Interviewer: The target is a bacterial heme-binding protein, with this sequence: MNLELALRMCEASVKQAGREGALISVAVVDAGGHLVAFQRMDGSEIAGPALAPGKAYTAVAHRMSTADLAPLVAPGGELYGLAGDRYVCFGGGIPLRDSGEGRRVVGAVGVSGGTVAQDVACAEAAASLWDGG

The starting design is an 84-residue minibinder: GLEQQDRETEAAMARALARGRELGHPSAADQYGQLFKLYADHFKRLAEELRKDPGRARELEREMRRALVIMRKIMADFLRIISQ

Backbone model:
């Protein structure tokens, strides 16, 4: 993960938000969950600067998309109760995996500000620029 | 008791969600509200099971208390987010 790619990923996410009619915040983090790049669309929710990095961090920490994590943290799920521990378990966080056999998580993108479906679409647009390193 | 604590917690969350929308956080309010509802519905299911099977009271009341703790944590997270 480098800054140049992370900035292009943010731009792709913001472009997708325009197609969605949504105003979002997007964050890209490295393997340690540390922020590499962040963009906030004008007029987006003030919660976005907290939630977009939070979704990205959550995807790195749990090695899965926050959309996949969401049902696991609900009653009856294997990770019941995790929802109350500051992880952001709403769709819009997507881990970036290397192309190696281990498929290690080397970073993530997180998007917030639209509906869950819009946040996921915007995160997918950013993640599409990642092709395994 | 536990059912009154549930009613109070749900009322507090309803006020928090309304305030979040007033402050310009409609997407966050929708998402945290939906998550909270899953646990509130779980609490209600446990309460119904308790009425049908009082012999399981110790187990069911423990789970009801656990659900309330998680509901309050979800509300606290939302309140922290909208106060940033």
């Amino acid at each position: 993960m480098n800054l140049e790619l992370a900035l292009r990923m943010c731009e792709a996410s913001v472009k997708q938000a325009g197609r969605e009619g949504a105003l979002i915040s997007v964050a890209v983090v490295d393997a340690g969950g540390h922020l590499v790049a962040f963009q906030r669309m004008d007029g987006s929710e003030i919660a976005g600067p907290a939630l977009a990095p939070g979704k990205a961090y959550t995807a790195v920490a749990h090695r899965m998309s926050t959309a996949d994590l969401a049902p696991l943290v609900a009653p009856g799920g294997e990770l019941y109760g995790l929802a109350g521990d500051r992880y952001v378990c709403f769709g819009g966080g997507i881990p970036l995996r290397d192309s190696g056999e281990g498929r290690r998580v080397v970073g993530a993108v997180g998007v917030s500000g639209g509906t869950v479906a819009q946040d996921v679409a915007c995160a997918e647009a950013a993640a599409s620029l990642w092709d395994g390193g | 008791g536990l059912e009154q604590q549930d009613r109070e917690t749900e009322a507090a969350m309803a006020r928090a969600l309304a305030r979040g929308r007033e402050l310009g956080h409609p997407s966050a309010a929708d998402q945290y509200g939906q998550l909270f509802k899953l646990y509130a519905d779980h609490f209600k299911r446990l309460a119904e099971e308790l009425r049908k099977d009082p012999g399981r009271a110790r187990e069911l009341e423990r789970e009801m208390r656990r659900a309330l703790v998680i509901m309050r944590k979800i509300m606290a997270d939302f309140l922290r987010i909208i106060s940033q």

Where do they meet?

Designer: The binder's second and third helices lie across a site made mostly of loops. The target offers nonpolar surface at Ala47, Leu51 and Phe90, more at Pro75 and Tyr80, and charges at Glu45, Asp85 and Arg86. All structures and binding changes here are computed rather than measured, reflecting how a prediction model rates each variant's interface.

Interviewer: What happens on changing the binder's histidine 25 to phenylalanine and arginine 80 to glutamine?

Designer: The pair is predicted to weaken binding. In the binder's loop, Phe25 still rests against the target's Ile46 and Ala47, but cannot make histidine's hydrogen bond to the Ala47 backbone. Gln80 replaces a like-charge encounter with target Arg86 by a hydrogen bond, which seems not to offset the losses.

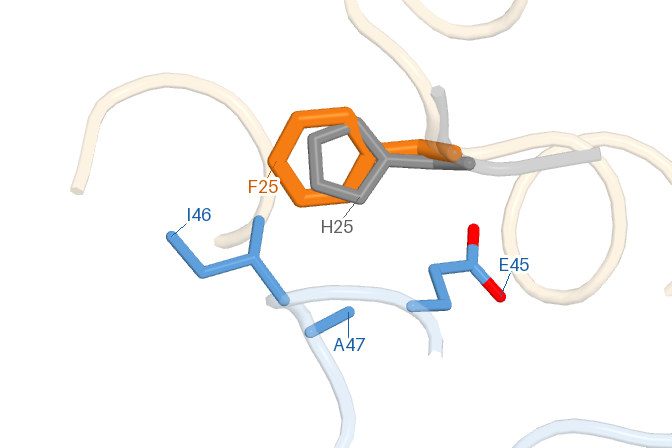
Histidine 25 (gray) to phenylalanine (orange), with the target's Glu45, Ile46 and Ala47 in blue. Each close-up shows one of several predicted models, with close polar atoms joined by dashes; a bond that most other predictions lack is treated as absent in the text.

Interviewer: How about alanine 28 to lysine with leucine 38 to phenylalanine?

Designer: That gives a large predicted loss, and the binder can no longer be placed reliably. Both sit in the second helix, where the Ala28 backbone bonds to target Glu45 and Leu38 grazes target Ala74 and Pro75. Either larger side chain might crowd the interface.

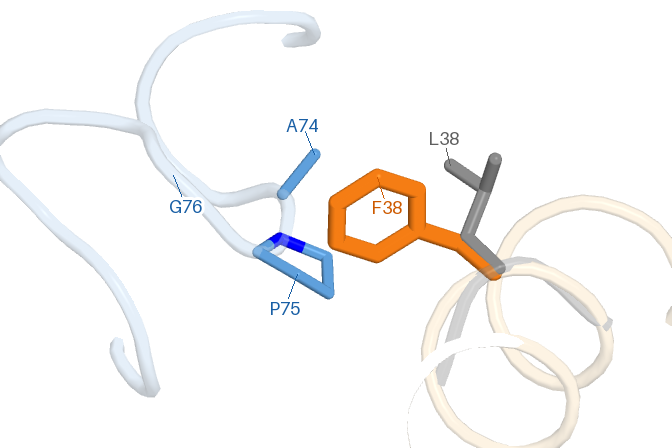
Leucine 38 to phenylalanine, overlaid on the earlier pose near target Ala74 and Pro75.

Interviewer: And aspartate 77 to glutamine?

Designer: Predicted binding is improved, making this the best design so far. Asp77, in the third helix, lies against target Arg86, whereas Gln77 hydrogen-bonds to the backbone of target Asp85 and Tyr87. The longer, neutral amide can donate hydrogen bonds as well as accept them, which probably suits this loop.

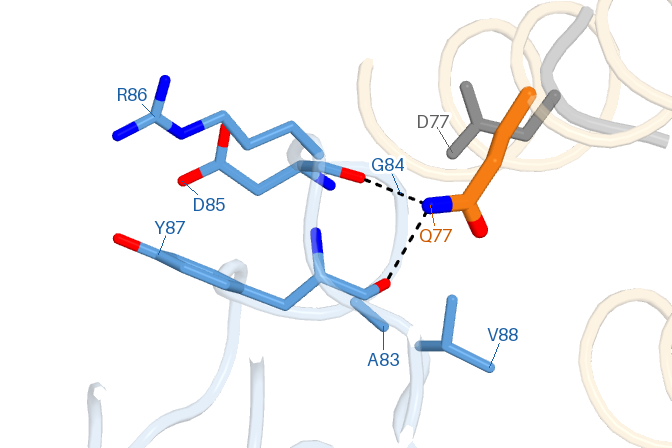
Aspartate 77 to glutamine, beside target Asp85, Arg86 and Tyr87.

Interviewer: With Gln77 kept, what of tyrosine 32 to methionine and isoleucine 74 to phenylalanine?

Designer: Predicted binding is sharply reduced. Tyr32 spans the target's Leu51 and Phe90, but methionine reaches only Phe90, and the binder's Leu35 loses its packing too. Phe74 adds bulk against target Ala83 and Gly84, so either change could be unsettling this patch.

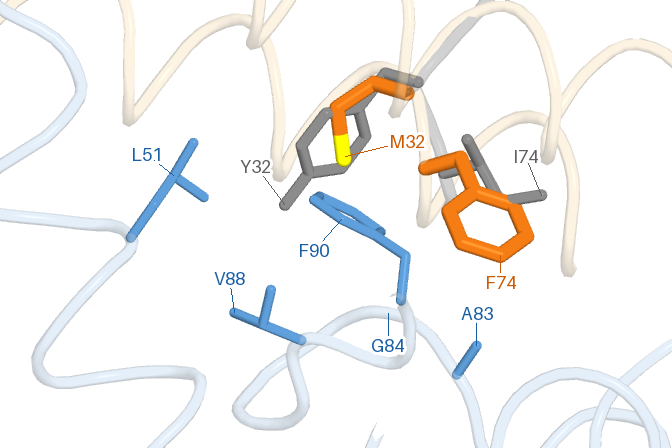
Tyrosine 32 to methionine and isoleucine 74 to phenylalanine, with target Leu51, Ala83, Gly84 and Phe90.

Interviewer: What about leucine 35 to proline and alanine 67 to glutamine?

Designer: They bring a predicted loss. Proline gives up leucine's contacts with target Ala83 and Phe90, and tends to distort helices. It is the likelier cause, since position 67 only skims the target either way.

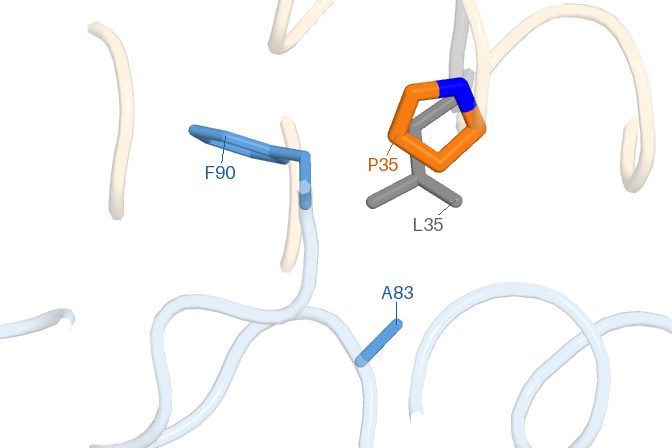
Leucine 35 to proline, near target Ala83 and Phe90.

Interviewer: Suppose we change histidine 42 to asparagine and isoleucine 81 to glycine?

Designer: That is predicted to weaken binding greatly. Asn42 still meets target Pro75 and hydrogen-bonds to Tyr80. Gly81, however, loses nearly all of isoleucine's contact with target Ala47, Ala50 and Leu51, and its flexibility may also loosen the third helix.

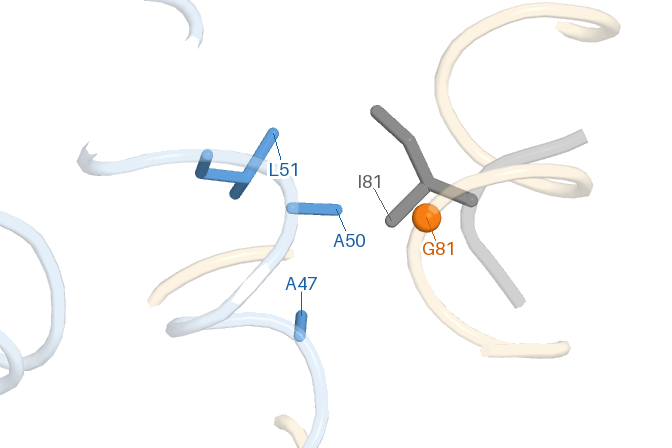
Isoleucine 81 to glycine, facing target Ala47, Ala50 and Leu51.

Interviewer: And lysine 73 to arginine?

Designer: Predicted binding is essentially unchanged, so lysine stays. Both side chains are long and positive, and both rest on target Gly84.

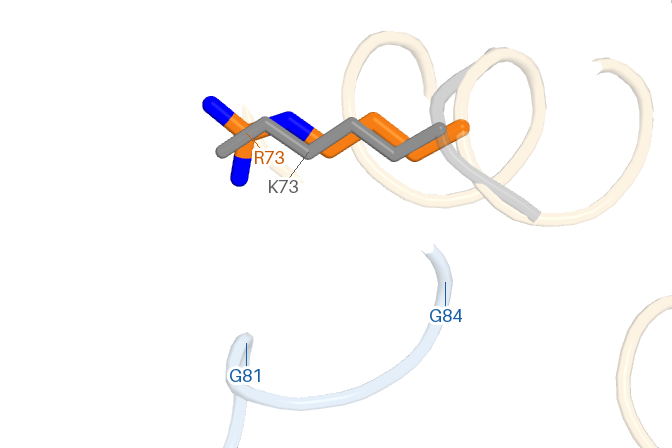
Lysine 73 to arginine, with target Gly81 and Gly84.

Interviewer: What does glutamate 63 to methionine do?

Designer: It makes little predicted difference and is not kept. Either residue only brushes target Tyr80, so charge probably matters little at this edge of the third helix.

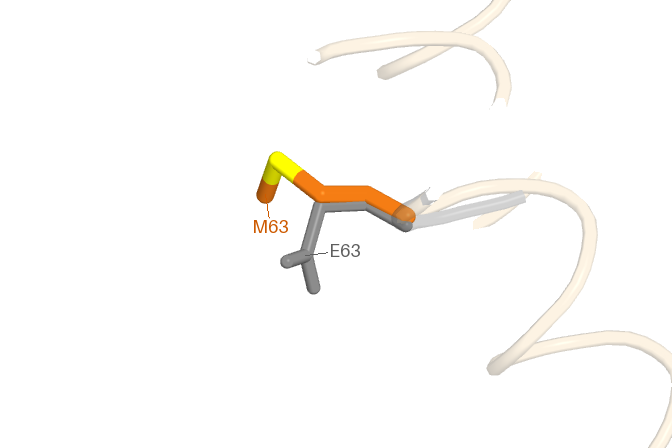
Glutamate 63 to methionine, with no target residue close enough to draw.

Interviewer: How do histidine 25 to methionine and aspartate 53 to asparagine fare?

Designer: They give a predicted gain, and both carry forward. Met25 keeps contact with target Ile46 and Ala47 without the hydrogen bond, and binder Lys73 regains a salt bridge to target Asp85 that was lost when Gln77 arrived. A flexible nonpolar chain may fit here better than a ring. Asn53, in a loop, makes no lasting target contact, though an indirect contribution is possible.

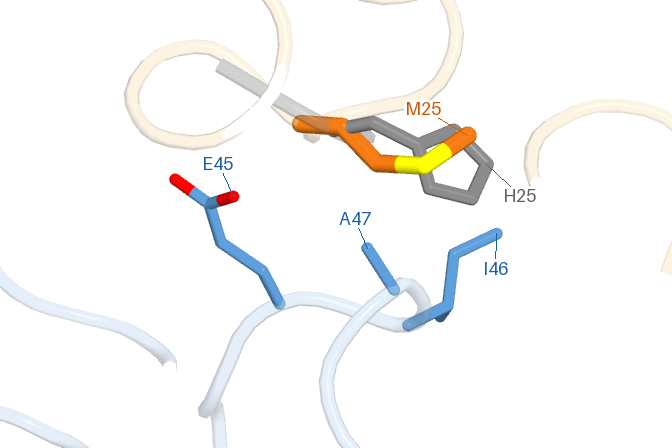
Histidine 25 to methionine, beside target Glu45, Ile46 and Ala47.

Interviewer: From there, methionine 25 to alanine and isoleucine 81 to alanine?

Designer: Together they are predicted to strengthen binding, and this becomes the best design so far. Ala25 now touches target Glu45, while Ala81 retains isoleucine's contacts with target Ala47 and Leu51. Binder Gln77 also reaches target Val88. Smaller side chains may let the binder settle closer, with alanine supplying a methyl group that glycine lacks, but neither change can be credited alone.

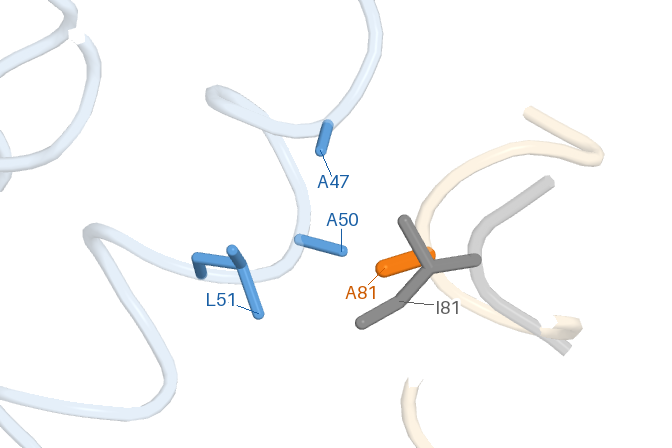
Isoleucine 81 to alanine, facing target Ala47, Ala50 and Leu51.

Interviewer: What follows from arginine 66 to tryptophan and lysine 73 to tyrosine?

Designer: A large predicted loss, with no dependable bound arrangement. In the best design so far, Arg66 lies on target Tyr80 and Lys73 pairs with target Asp85. The rigid rings may fit poorly, but there are no trustworthy new contacts to explain it.

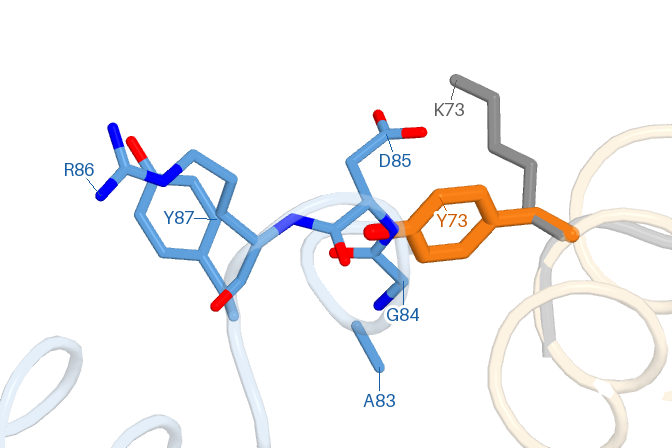
Lysine 73 to tyrosine, overlaid on the earlier pose near target Gly84, Asp85 and Arg86.

Interviewer: And tyrosine 39 to arginine with isoleucine 82 to leucine?

Designer: Predicted binding stays about level, and neither is kept. Arg39, in the second helix, preserves the hydrogen bond to target Val73's backbone and the contact with Pro75, but loses Tyr80 and Gly81. Position 82 remains peripheral. The contacts do not explain why those losses cost so little.

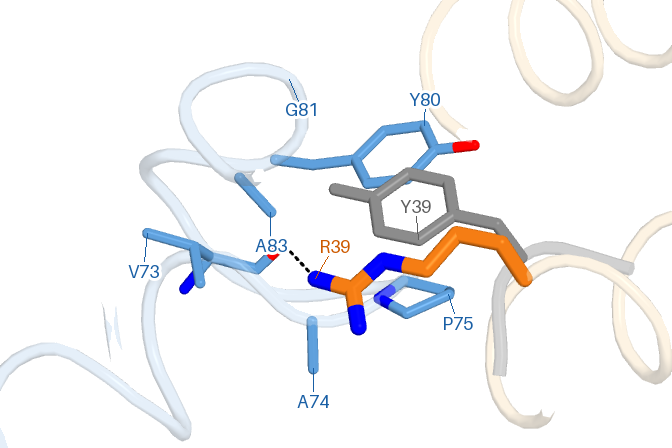
Tyrosine 39 to arginine, among target Val73, Pro75, Tyr80 and Gly81.

Interviewer: What about tyrosine 39 to phenylalanine alone?

Designer: There is no appreciable predicted change, so tyrosine stays. Removing the hydroxyl removes the backbone bonds to target Val73 and Gly81, while the ring still covers Pro75 and Tyr80. Those bonds therefore look dispensable.

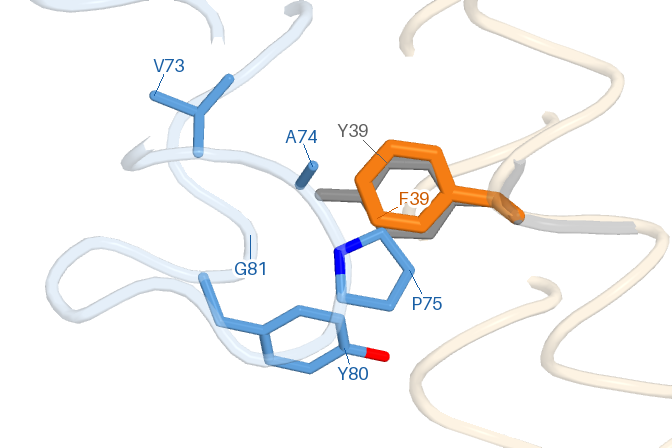
Tyrosine 39 to phenylalanine, among target Val73, Pro75, Tyr80 and Gly81.

Interviewer: How about alanine 28 to leucine and leucine 38 to tyrosine?

Designer: Predicted binding is greatly reduced, and the binder's placement becomes uncertain. Again both positions grow, one beside target Glu45 and the other near target Pro75. At least one probably has little room, though the paired changes cannot say which.

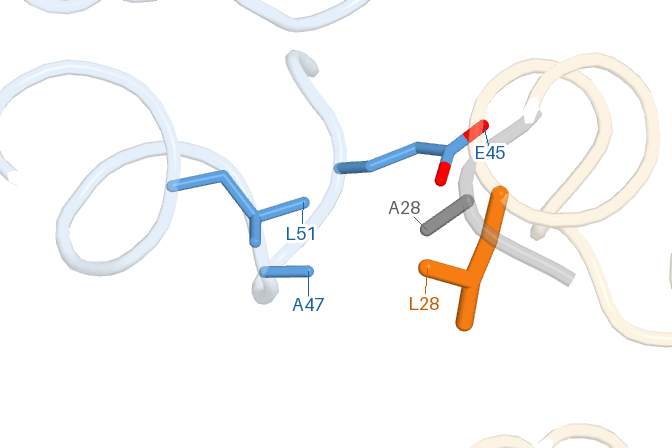
Alanine 28 to leucine, with target Glu45, Ala47 and Leu51.

Interviewer: And glycine 24 to serine with tyrosine 32 to lysine?

Designer: This design is predicted to weaken binding markedly. Loop position 24 stays at the fringe of target Glu45 and Ile46. Lys32, like methionine earlier, keeps target Phe90 but loses Leu51, and it brings a charge to a nonpolar patch. Both designs suggest that the ring spanning those two residues matters.

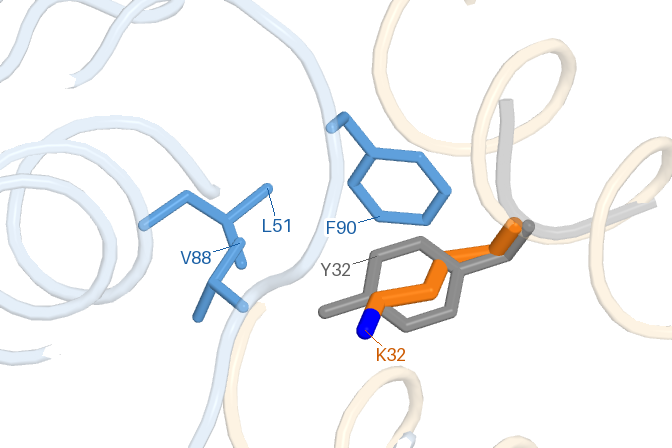
Tyrosine 32 to lysine, near target Leu51, Val88 and Phe90.

Interviewer: What comes of glutamine 31 to glutamate and arginine 66 to phenylalanine?

Designer: Predicted binding is about the same, so neither carries forward. Glu31 still lies against target Phe90 and Val116, but loses the backbone bond to Gly114 and sits near the similarly charged Asp119. Phe66 touches target Gly81 as well as Tyr80. The effects may cancel, or both may be small.

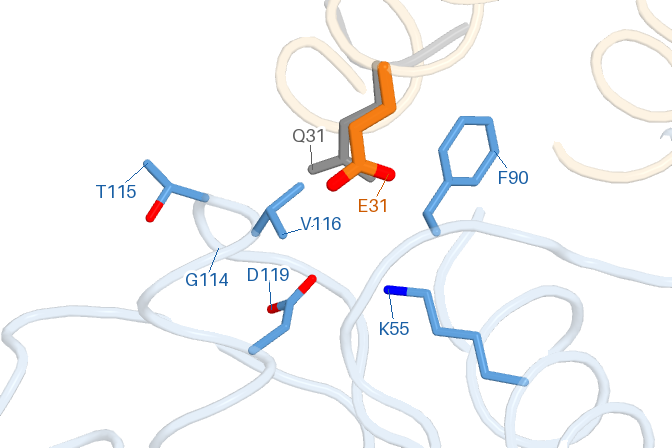
Glutamine 31 to glutamate, with target Phe90, Gly114, Val116 and Asp119.

Interviewer: And tyrosine 39 to phenylalanine combined with lysine 73 to arginine?

Designer: The combination leaves predicted binding effectively unchanged. Phe39 keeps its ring on target Pro75 and Tyr80, while Arg73 exchanges the salt bridge to target Asp85 for contact with Gly84. That salt bridge appears optional.

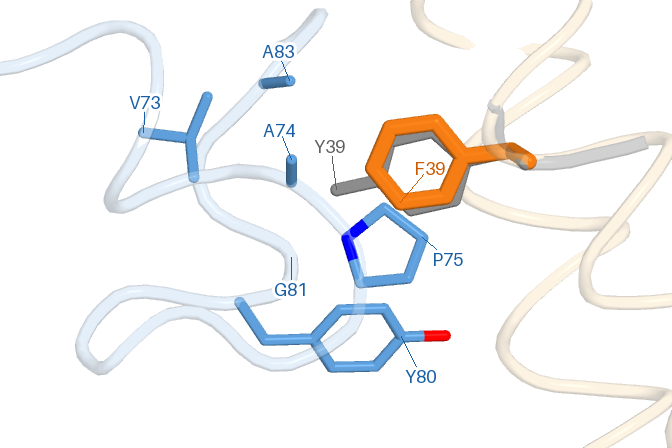
Tyrosine 39 to phenylalanine, beside target Ala74, Pro75, Tyr80 and Ala83.

Interviewer: Which design is best overall?

Designer: The one that differs from the start by histidine 25 to alanine, aspartate 53 to asparagine, aspartate 77 to glutamine and isoleucine 81 to alanine. Its predicted binding is far stronger, and its interface is modelled with confidence. Its sequence is: GLEQQDRETEAAMARALARGRELGAPSAADQYGQLFKLYADHFKRLAEELRKNPGRARELEREMRRALVIMRKIMAQFLRAISQ

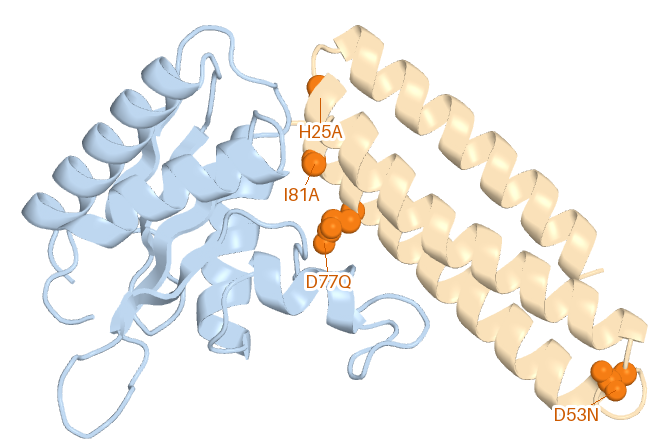
The final complex, with the target pale blue, the binder pale orange and the side chains that differ from the start as orange spheres.

Interviewer: So what does this target want from a binder?

Designer: The predictions favor a nonpolar center, with the binder's aromatic Tyr32 across target Leu51 and Phe90, and binder Leu35 alongside. They favor glutamine at 77, bonding to the target's loop backbone, the only gain traced to a single change. Alanines at 25 and 81 do well together. Binder Ser27 and Ala28 hold target Glu45 through hydrogen bonds, while position 39 covers target Pro75 and accepts tyrosine, phenylalanine or arginine. Lysine or arginine serves at 73.

The warnings all come from paired changes, so they are less certain. The predictions disfavor enlarging 28 and 38 together, placing aromatic rings at both 66 and 73, and removing the ring at 32. They also disfavor designs with phenylalanine at 25, or with helix-disrupting proline at 35 or glycine at 81.